Mutating an antibody Fv against a Sutterella LuxR C-terminal-related transcriptional regulator

Target: MALKKSPAYGVVTQVDAPQEPLSEREEQVARLVLSGLTNRDIAERLGLSKRTVEFFRANAMRKLGAHNAKELRHRFKLRYP

Starting Fv, numbered sequentially along each chain, with its residues marked HC (heavy) or LC (light) to distinguish them from the target's: VH: EVQLVESGGGLVQPGKSLKLSCEASGFTFSEYHMHWVRQAPGRGLESVAYINSRGTLIKYADAVKGRFTVSRDNAKNLLFLQMNILKSEDTAMYYCARDDDEDDYWGQGTMVTVSS VL: DIQMTQSPSSLPASLGDRVTINCQASQDIEGVLNWYQQKPGKAPKLLIYYASKLADGVPSRFSGSGSGRDSSFTISSLESEDIGSYYCQQLYEPPYTFGPGTKLEIK

This is the structural model for those sequences.
């Protein structure tokens, strides 16, 4: 555990820690999103519900710090060429 | 009101075949993945087969691979399970189920008894 | 297929007890797991989805947690209506396999 403390108080965060890696499913879903597939198409292909696809997509977006498809494509390609 | 009604169960001898049907109503059947689940008397739940909404991805439990075939007719709102080479361990209540995130919808089941 | 195990297989307990049931998958299922309650002669009832989220209308004494391969289900204070069988199910990869079940009985 890497701890970073502010001198003024005891709040501990992992500021500037390496980005949390995408899980296998999160990476898979992200690749399919960037290939242009809809959540329905991804759900069909992977045998997941649409809501489960949304769950993995949202997690991937959060982990990459992406707020839209353009940011997702950019950040994903930097980490998963 | 989502309804799933299974039919086609019965008493059958080992090695014989049986075809189950599930009629769906109250929702757009063609938009949902479907699966079959079974439960032997006094036993736990067991997945049998899965079919996605378009019928392009199909998966079977190991115990039934090569013997059972799942299919669907989206125009008629029907899900099917063709059961070949039945064994005594296939004796169970068979449920048709709609895959849903927060609520699973299950039929009442149809009983299949495989006995010599 | 993803194999699911569940412990204990049978759980005698007294009213008011805290009850915990464990479930383990043969691979990481990333929290994509449901818990069901089944009464004799009835279809299963969903209690918990995504390992930790309560289904609508389910009392708050039920809870779940899990990550990776391991999940647990807890009843904080057992009530007589909680008697039945409990199953975990992974929904990570079809076929959506179940654990073998835990039969919860009053001592």
């Amino acid at each position: 555990m890497a701890l970073k403390k502010s001198p003024a108080y005891g709040v501990v965060t992992q500021v500037d820690a390496p980005q949390e890696p995408l899980s296998e499913r999160e990476e898979q879903v992200a690749r399919l999103v960037l290939s242009g597939l809809t959540n329905r198409d991804i759900a069909e292909r992977l045998g997941l519900s649409k809501r489960t696809v949304e769950f993995f997509r949202a997690n991937a977006m959060r982990k990459l710090g992406a707020h839209n498809a353009k940011e997702l494509r950019h950040r994903f390609k930097l980490r998963y060429p | 009101e989502v309804q799933l009604v299974e039919s086609g169960g019965g008493l059958v001898q080992p090695g014989k075949s049986l075809k189950l049907s599930c009629e769906a109503s109250g929702f757009t059947f063609s938009e949902y993945h479907m699966h079959w689940v079974r439960q032997a008397p006094g036993r736990g739940l067991e997945s049998v087969a899965y079919i996605n909404s378009r019928g392009t991805l199909i998966k079977y439990a190991d115990a039934v691979k090569g013997r059972f075939t799942v299919s669907r007719d989206n125009a008629k709102n029907l899900l099917f399970l063709q059961m070949n080479i039945l064994k005594s361990e296939d004796t169970a209540m068979y449920y048709c189920a709609r895959d849903d995130d927060e609520d699973d919808y299950w039929g009442q089941g149809t009983m299949v008894t495989v006995s010599s | 297929d993803i194999q699911m195990t569940q412990s204990p297989s049978s759980l005698p307990a007294s009213l008011g007890d805290r009850v915990t049931i464990n479930c383990q998958a043969s691979q990481d299922i990333e929290g994509v797991l449901n818990w069901y309650q089944q009464k004799p002669g009835k279809a299963p009832k969903l209690l918990i989805y995504y390992a930790s989220k309560l289904a609508d209308g389910v009392p708050s004494r039920f809870s779940g947690s899990g990550s990776g391969r391991d999940s647990s289900f807890t009843i904080s204070s057992l009530e007589s209506e909680d008697i039945g069988s409990y199953y975990c199910q992974q929904l990570y990869e079809p076929p959506y396999t179940f654990g073998p079940g835990t039969k919860l009985e009053i001592k």

All structures and binding outcomes here are computer predictions, not measurements.

1. HC Ser53 hydrogen-bonds to target Glu44, and HC Leu57 grazes Glu44 through Gly47. What does HC Ser53Gln + Leu57Tyr do to affinity? Result: It sharply lowers predicted affinity relative to the starting design, our first reference. No reliable binding arrangement emerges; either larger side chain may crowd the interface.

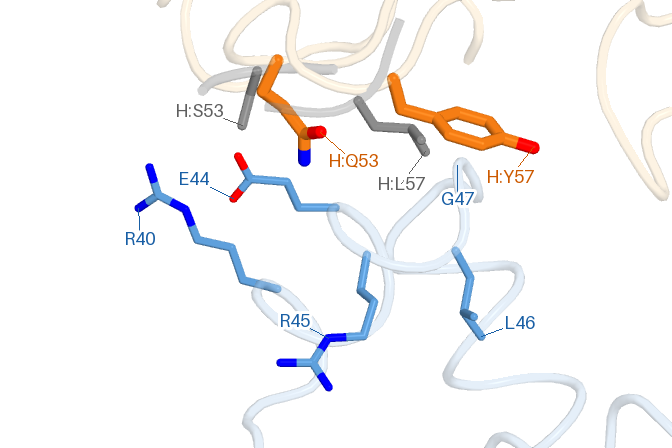
HC Ser53Gln + Leu57Tyr near Arg40 and Glu44 through Gly47, with old side chains gray, new ones orange and target residues blue. Dashes in these pictures mark polar contacts in a single prediction; the discussion ignores those that don't recur across predictions.

2. HC Ser53 and Arg54 both hydrogen-bond to Glu44, and HC Arg54 also salt-bridges Asp41 but lies near the like-charged Arg40. Would HC Ser53Gly + Arg54Tyr compromise the hold? Result: Unlikely; the predicted hold tightens, and this mutant becomes the reference. Both backbone bonds to Glu44 survive, while HC Tyr54 packs against Arg40 and Glu44 and hydrogen-bonds to Asp41. Replacing charge repulsion with aromatic packing plausibly helps, though the glycine may contribute.

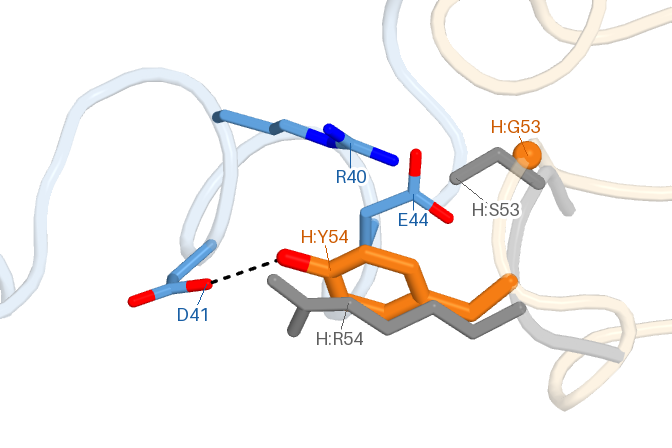
HC Ser53Gly + Arg54Tyr beside Arg40, Asp41 and Glu44.

3. HC Asn52 hydrogen-bonds to Glu44's backbone and side chain; LC Tyr92 lies against Arg25 and Phe56. How does HC Asn52Tyr + LC Tyr92Val bind compared with the reference? Result: Far more weakly, by prediction, with no dependable placement on the target. Both mutations replace well-connected residues, so either could be responsible.

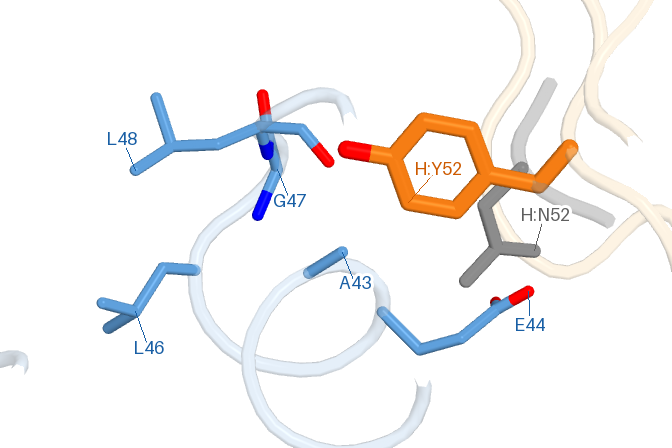
HC Asn52Tyr near Ala43, Glu44, Leu46, Gly47 and Leu48.

4. HC Asp99 only brushes Leu48 and Ser49. How does HC Asp99Leu stack up against the reference? Result: Ahead in predicted binding, so it is carried forward. The leucine makes no lasting target contact, but HC Asp101 gains hydrogen bonds to Ser49 and Thr52, and HC Glu102 regains a salt bridge to Arg51. Removing one charge from this very acidic loop may let its neighbors settle better.

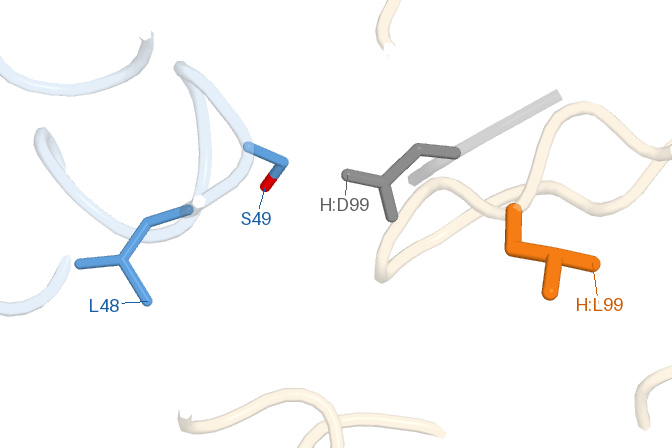
HC Asp99Leu near Leu48 and Ser49.

5. HC Asp101 hydrogen-bonds to Ser49 and Thr52, while LC Leu91 skims Leu48. What does HC Asp101Glu + LC Leu91Gly do to affinity? Result: It raises predicted affinity, and both mutations enter the reference. HC Glu101 loses those bonds and LC Gly91 still only skims Leu48, although LC Tyr50 gains a hydrogen bond to Thr52. The contacts do not clearly explain the improvement.

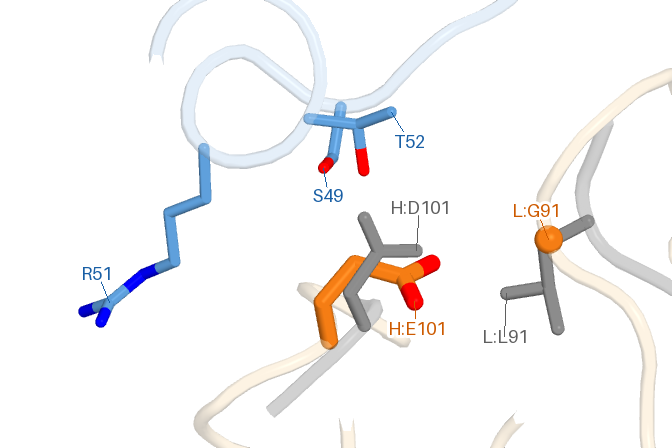
HC Asp101Glu + LC Leu91Gly with Ser49, Arg51 and Thr52.

6. HC Tyr50 rests against Gly47. Would HC Tyr50Arg compromise the hold? Result: Yes, severely, in the prediction, which finds no convincing bound arrangement. Glycine leaves the target's backbone exposed, and a flat ring probably covers it better than a flexible, charged chain.

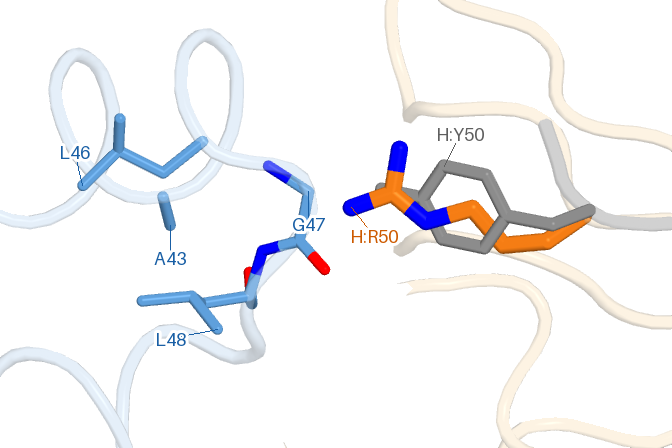
HC Tyr50Arg, overlaid on the reference's pose, near Ala43 and Leu46 through Leu48.

7. LC Ala51 has no lasting target contact, and LC Glu93 grazes Arg25. How does LC Ala51Thr + Glu93Asn bind compared with the reference? Result: About equally in the model, so the reference stays. Contacts are unchanged, suggesting that both positions are peripheral.

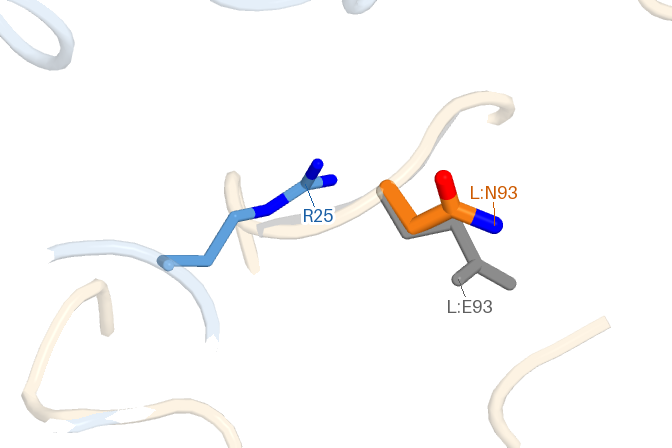
LC Glu93Asn beside Arg25.

8. HC Gly55 makes no regular contact with the target. How does HC Gly55Ser stack up? Result: Roughly level in predicted binding. The serine stays clear too. HC Tyr54 switches its hydrogen bond from Asp41 to Arg40, and HC His33 picks up Ala43 and Glu44, apparently without net benefit.

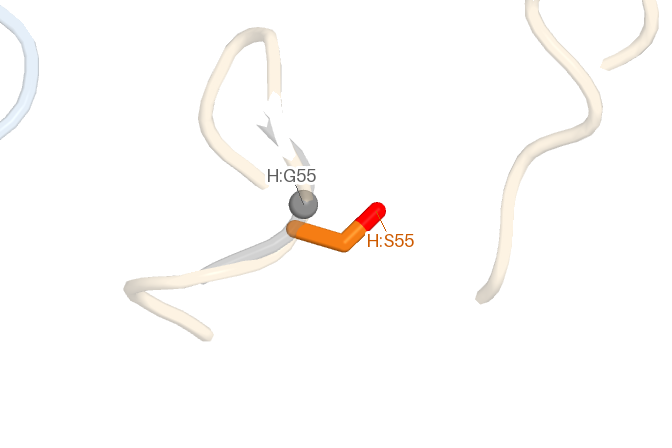
HC Gly55Ser, with no target residue close enough to draw.

9. HC Asp100 brushes Ser49 and Arg51; LC Tyr92 packs against Arg25 and Phe56, with a backbone bond to Arg25. What does HC Asp100Glu + LC Tyr92Trp do to affinity? Result: It lowers predicted affinity greatly. HC Glu100 remains marginal, and LC Trp92 keeps Arg25 but loses Phe56. LC Glu30 and Val32 also lose packing on Arg25 and Thr52, respectively. The bulkier ring may disrupt this patch, though the HC mutation could share the blame.

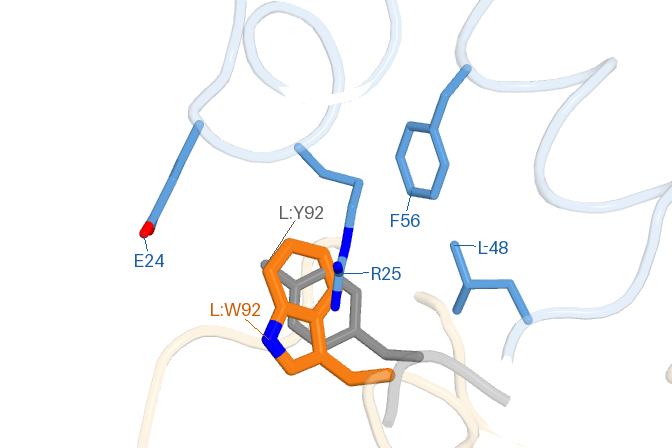
LC Tyr92Trp near Glu24, Arg25, Leu48 and Phe56.

10. HC Gly55 stands clear of the target, and LC Glu93 just reaches Arg25. Would HC Gly55Ser + LC Glu93Asn compromise the hold? Result: Unlikely; the predicted hold stays about the same. Neither new residue adds a contact, and the neighbors shift as in mutant 8.

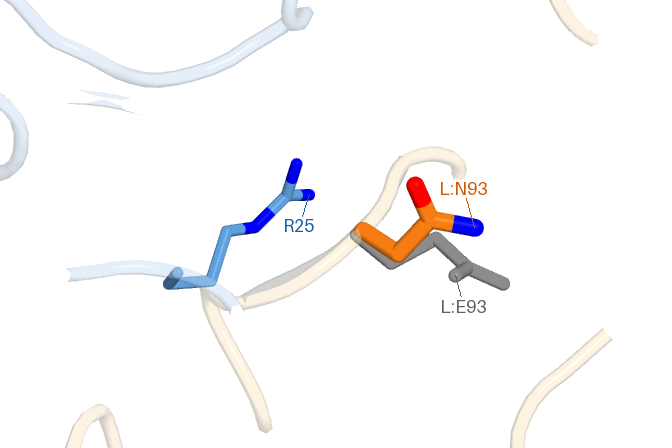
LC Glu93Asn next to Arg25.

11. Neither HC Gly55 nor LC Ala51 engages the target. How does HC Gly55Ser + LC Ala51Thr bind? Result: Much as the reference does, by prediction. The shifts of mutant 8 recur, but both new hydroxyls seem too remote to help.

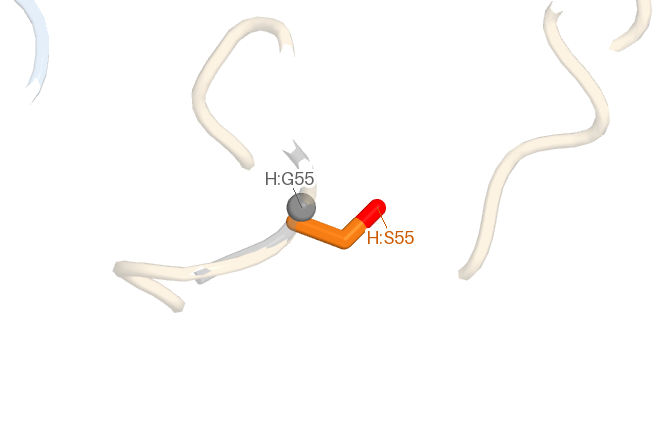
HC Gly55Ser, without nearby target residues.

12. HC Leu99 has no persistent target contact, and HC Glu101 grazes Ser49 and Thr52. How does HC Leu99Thr + Glu101Asp stack up? Result: Far behind in predicted binding. HC Asp101 restores hydrogen bonds to both residues, while HC Thr99 stays out of contact. The contacts do not explain the loss; a change in loop shape is one possibility.

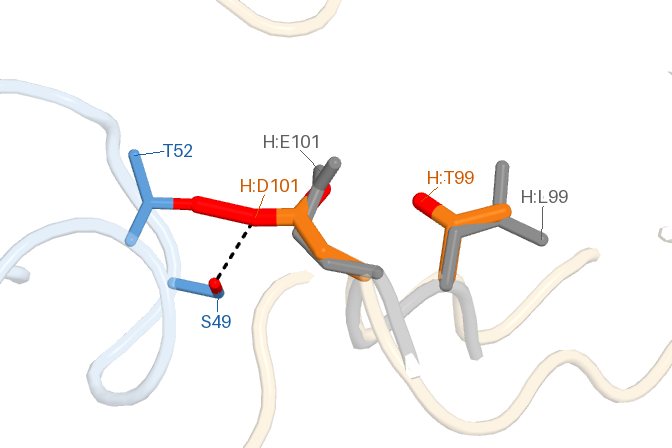
HC Leu99Thr + Glu101Asp near Ser49 and Thr52.

13. LC Glu93 lightly touches Arg25. What does LC Glu93Asn alone do to affinity? Result: It leaves predicted affinity essentially unchanged. The asparagine now hydrogen-bonds to Arg25, but a bond at the interface's edge may do little more than replace one to water.

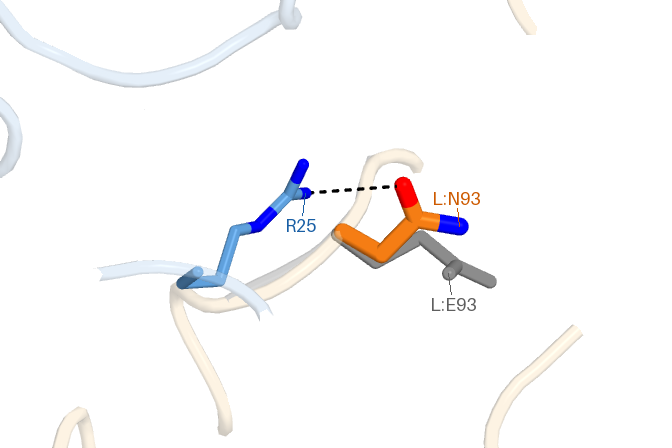
LC Glu93Asn with Arg25.

14. HC Asn52 and the backbone of HC Gly53 both hydrogen-bond to Glu44. Would HC Asn52Tyr + Gly53Asn compromise the hold? Result: Yes, the predicted hold is far weaker, with no trustworthy arrangement. Added bulk probably disturbs the bonds around Glu44. Mutant 3 shares the tyrosine, which makes it a suspect, but neither mutant isolates it.

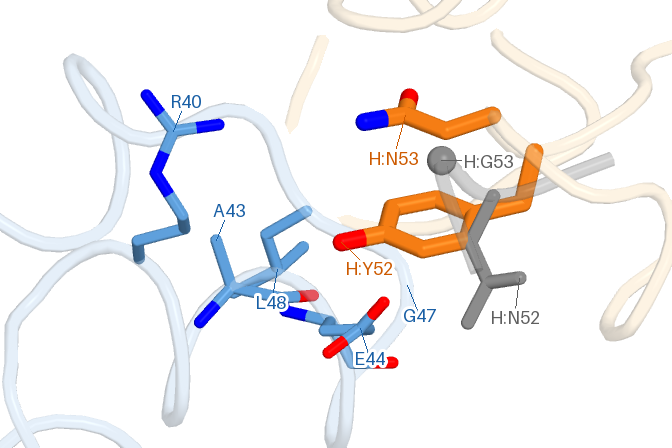
HC Asn52Tyr + Gly53Asn near Arg40, Ala43, Glu44, Gly47 and Leu48.

15. HC Glu31 packs against Arg40, and HC Glu101 skims Ser49 and Thr52. How does HC Glu31Ile + Glu101Asp bind? Result: More weakly than the reference, by prediction. HC Ile31 keeps the packing and HC Asp101 recovers its hydrogen bonds, but HC Ser30 loses its backbone bond to Arg40. Losing an acid beside that arginine may hurt, as may the aspartate shared with mutant 12.

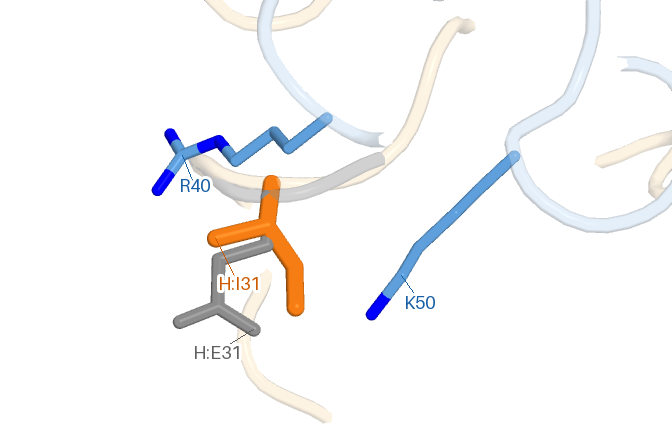
HC Glu31Ile near Arg40 and Lys50.

16. HC Tyr50 covers Gly47, while LC Tyr50 hydrogen-bonds to Arg51 and Thr52 and packs against Thr52 and Phe55. How does HC Tyr50Gln + LC Tyr50Asn stack up? Result: Behind in predicted binding. HC Gln50 scarcely reaches Gly47, and LC Asn50 retains only Phe55. Despite some new contacts elsewhere, HC Tyr54 loses Arg40 and Asp41, and HC Glu102 loses its salt bridge. The smaller amides probably cannot fill the rings' places.

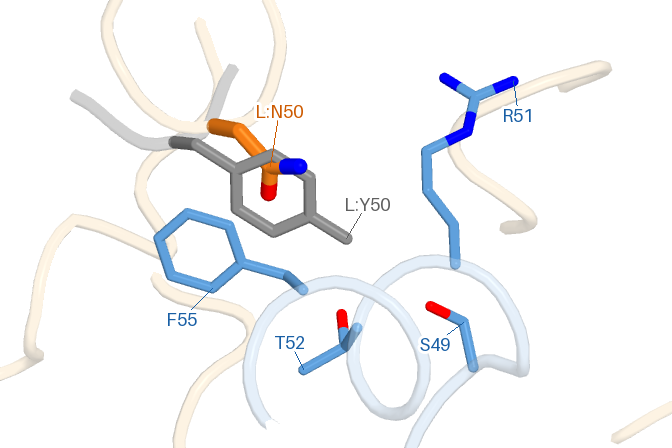
LC Tyr50Asn near Ser49, Arg51, Thr52 and Phe55.

17. LC Ala51 sits away from the target. What does LC Ala51Thr alone do to affinity? Result: It leaves predicted affinity about where it was, presumably because the threonine finds no partner either.

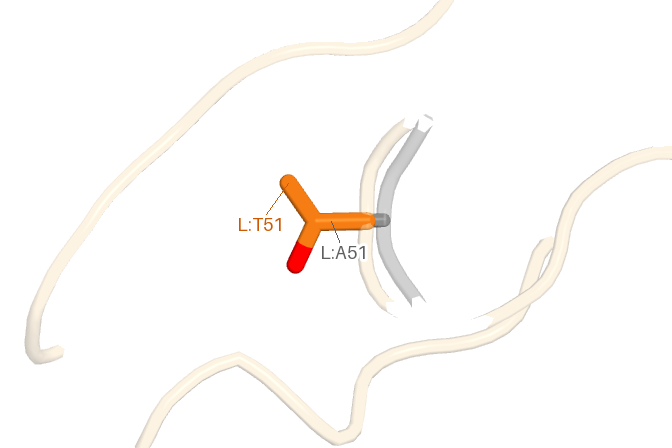
LC Ala51Thr, with no target residue within drawing range.

18. HC His33 grazes Gly47 and Leu48, and HC Leu57 brushes Glu44 through Gly47. Would HC His33Tyr + Leu57Gln compromise the hold? Result: Yes, drastically in the model, which cannot place the Fv with confidence. Light contact need not mean spare room: the larger ring may clash, or the glutamine may suit its site poorly.

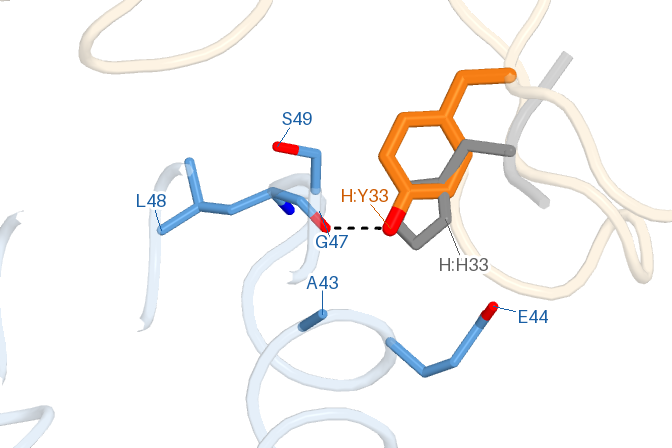
HC His33Tyr near Ala43, Glu44 and Gly47 through Ser49.

The best design overall is mutant 5, carrying HC Ser53Gly + Arg54Tyr + Asp99Leu + Asp101Glu + LC Leu91Gly. It has a confidently modelled interface and far better predicted binding than the start.

Final Fv: VH: EVQLVESGGGLVQPGKSLKLSCEASGFTFSEYHMHWVRQAPGRGLESVAYINGYGTLIKYADAVKGRFTVSRDNAKNLLFLQMNILKSEDTAMYYCARLDEEDDYWGQGTMVTVSS VL: DIQMTQSPSSLPASLGDRVTINCQASQDIEGVLNWYQQKPGKAPKLLIYYASKLADGVPSRFSGSGSGRDSSFTISSLESEDIGSYYCQQGYEPPYTFGPGTKLEIK

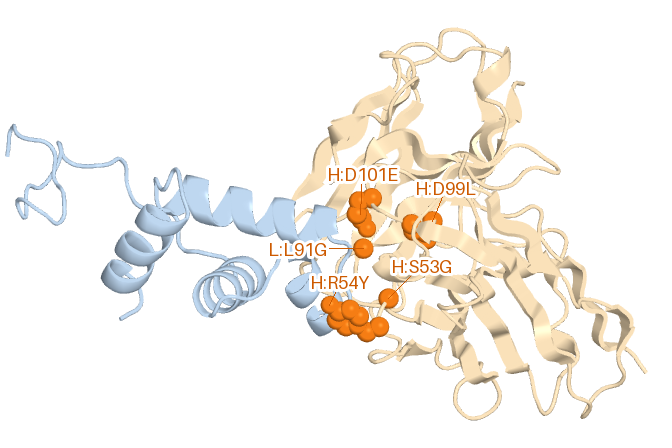
The final complex, with the target pale blue, the binder pale orange and side chains differing from the start as orange spheres.

What does this target want? Around Glu44, the predictions favor compact hydrogen-bonding residues, HC Asn52 and Gly53, with a neutral aromatic, HC Tyr54, against Arg40 and Asp41. They favor a ring over Gly47, supplied by HC Tyr50 with LC Pro94 and Tyr96 alongside. Arg51 pairs with the acids HC Glu102 and Asp103, while HC 99 does better as leucine than as aspartate. LC Tyr50, Val32, Glu30 and Tyr92 provide packing and hydrogen bonds across Arg25, Thr52, Phe55 and Phe56.

The predictions argue against arginine at HC 50 and, from paired mutations only, against extra bulk at HC 33, 52 or 53, replacing LC Tyr50 or Tyr92, and returning HC 101 to aspartate. The mutations tried at HC 55, LC 51 and LC 93 make little difference, and an added hydrogen bond does not by itself ensure tighter predicted binding.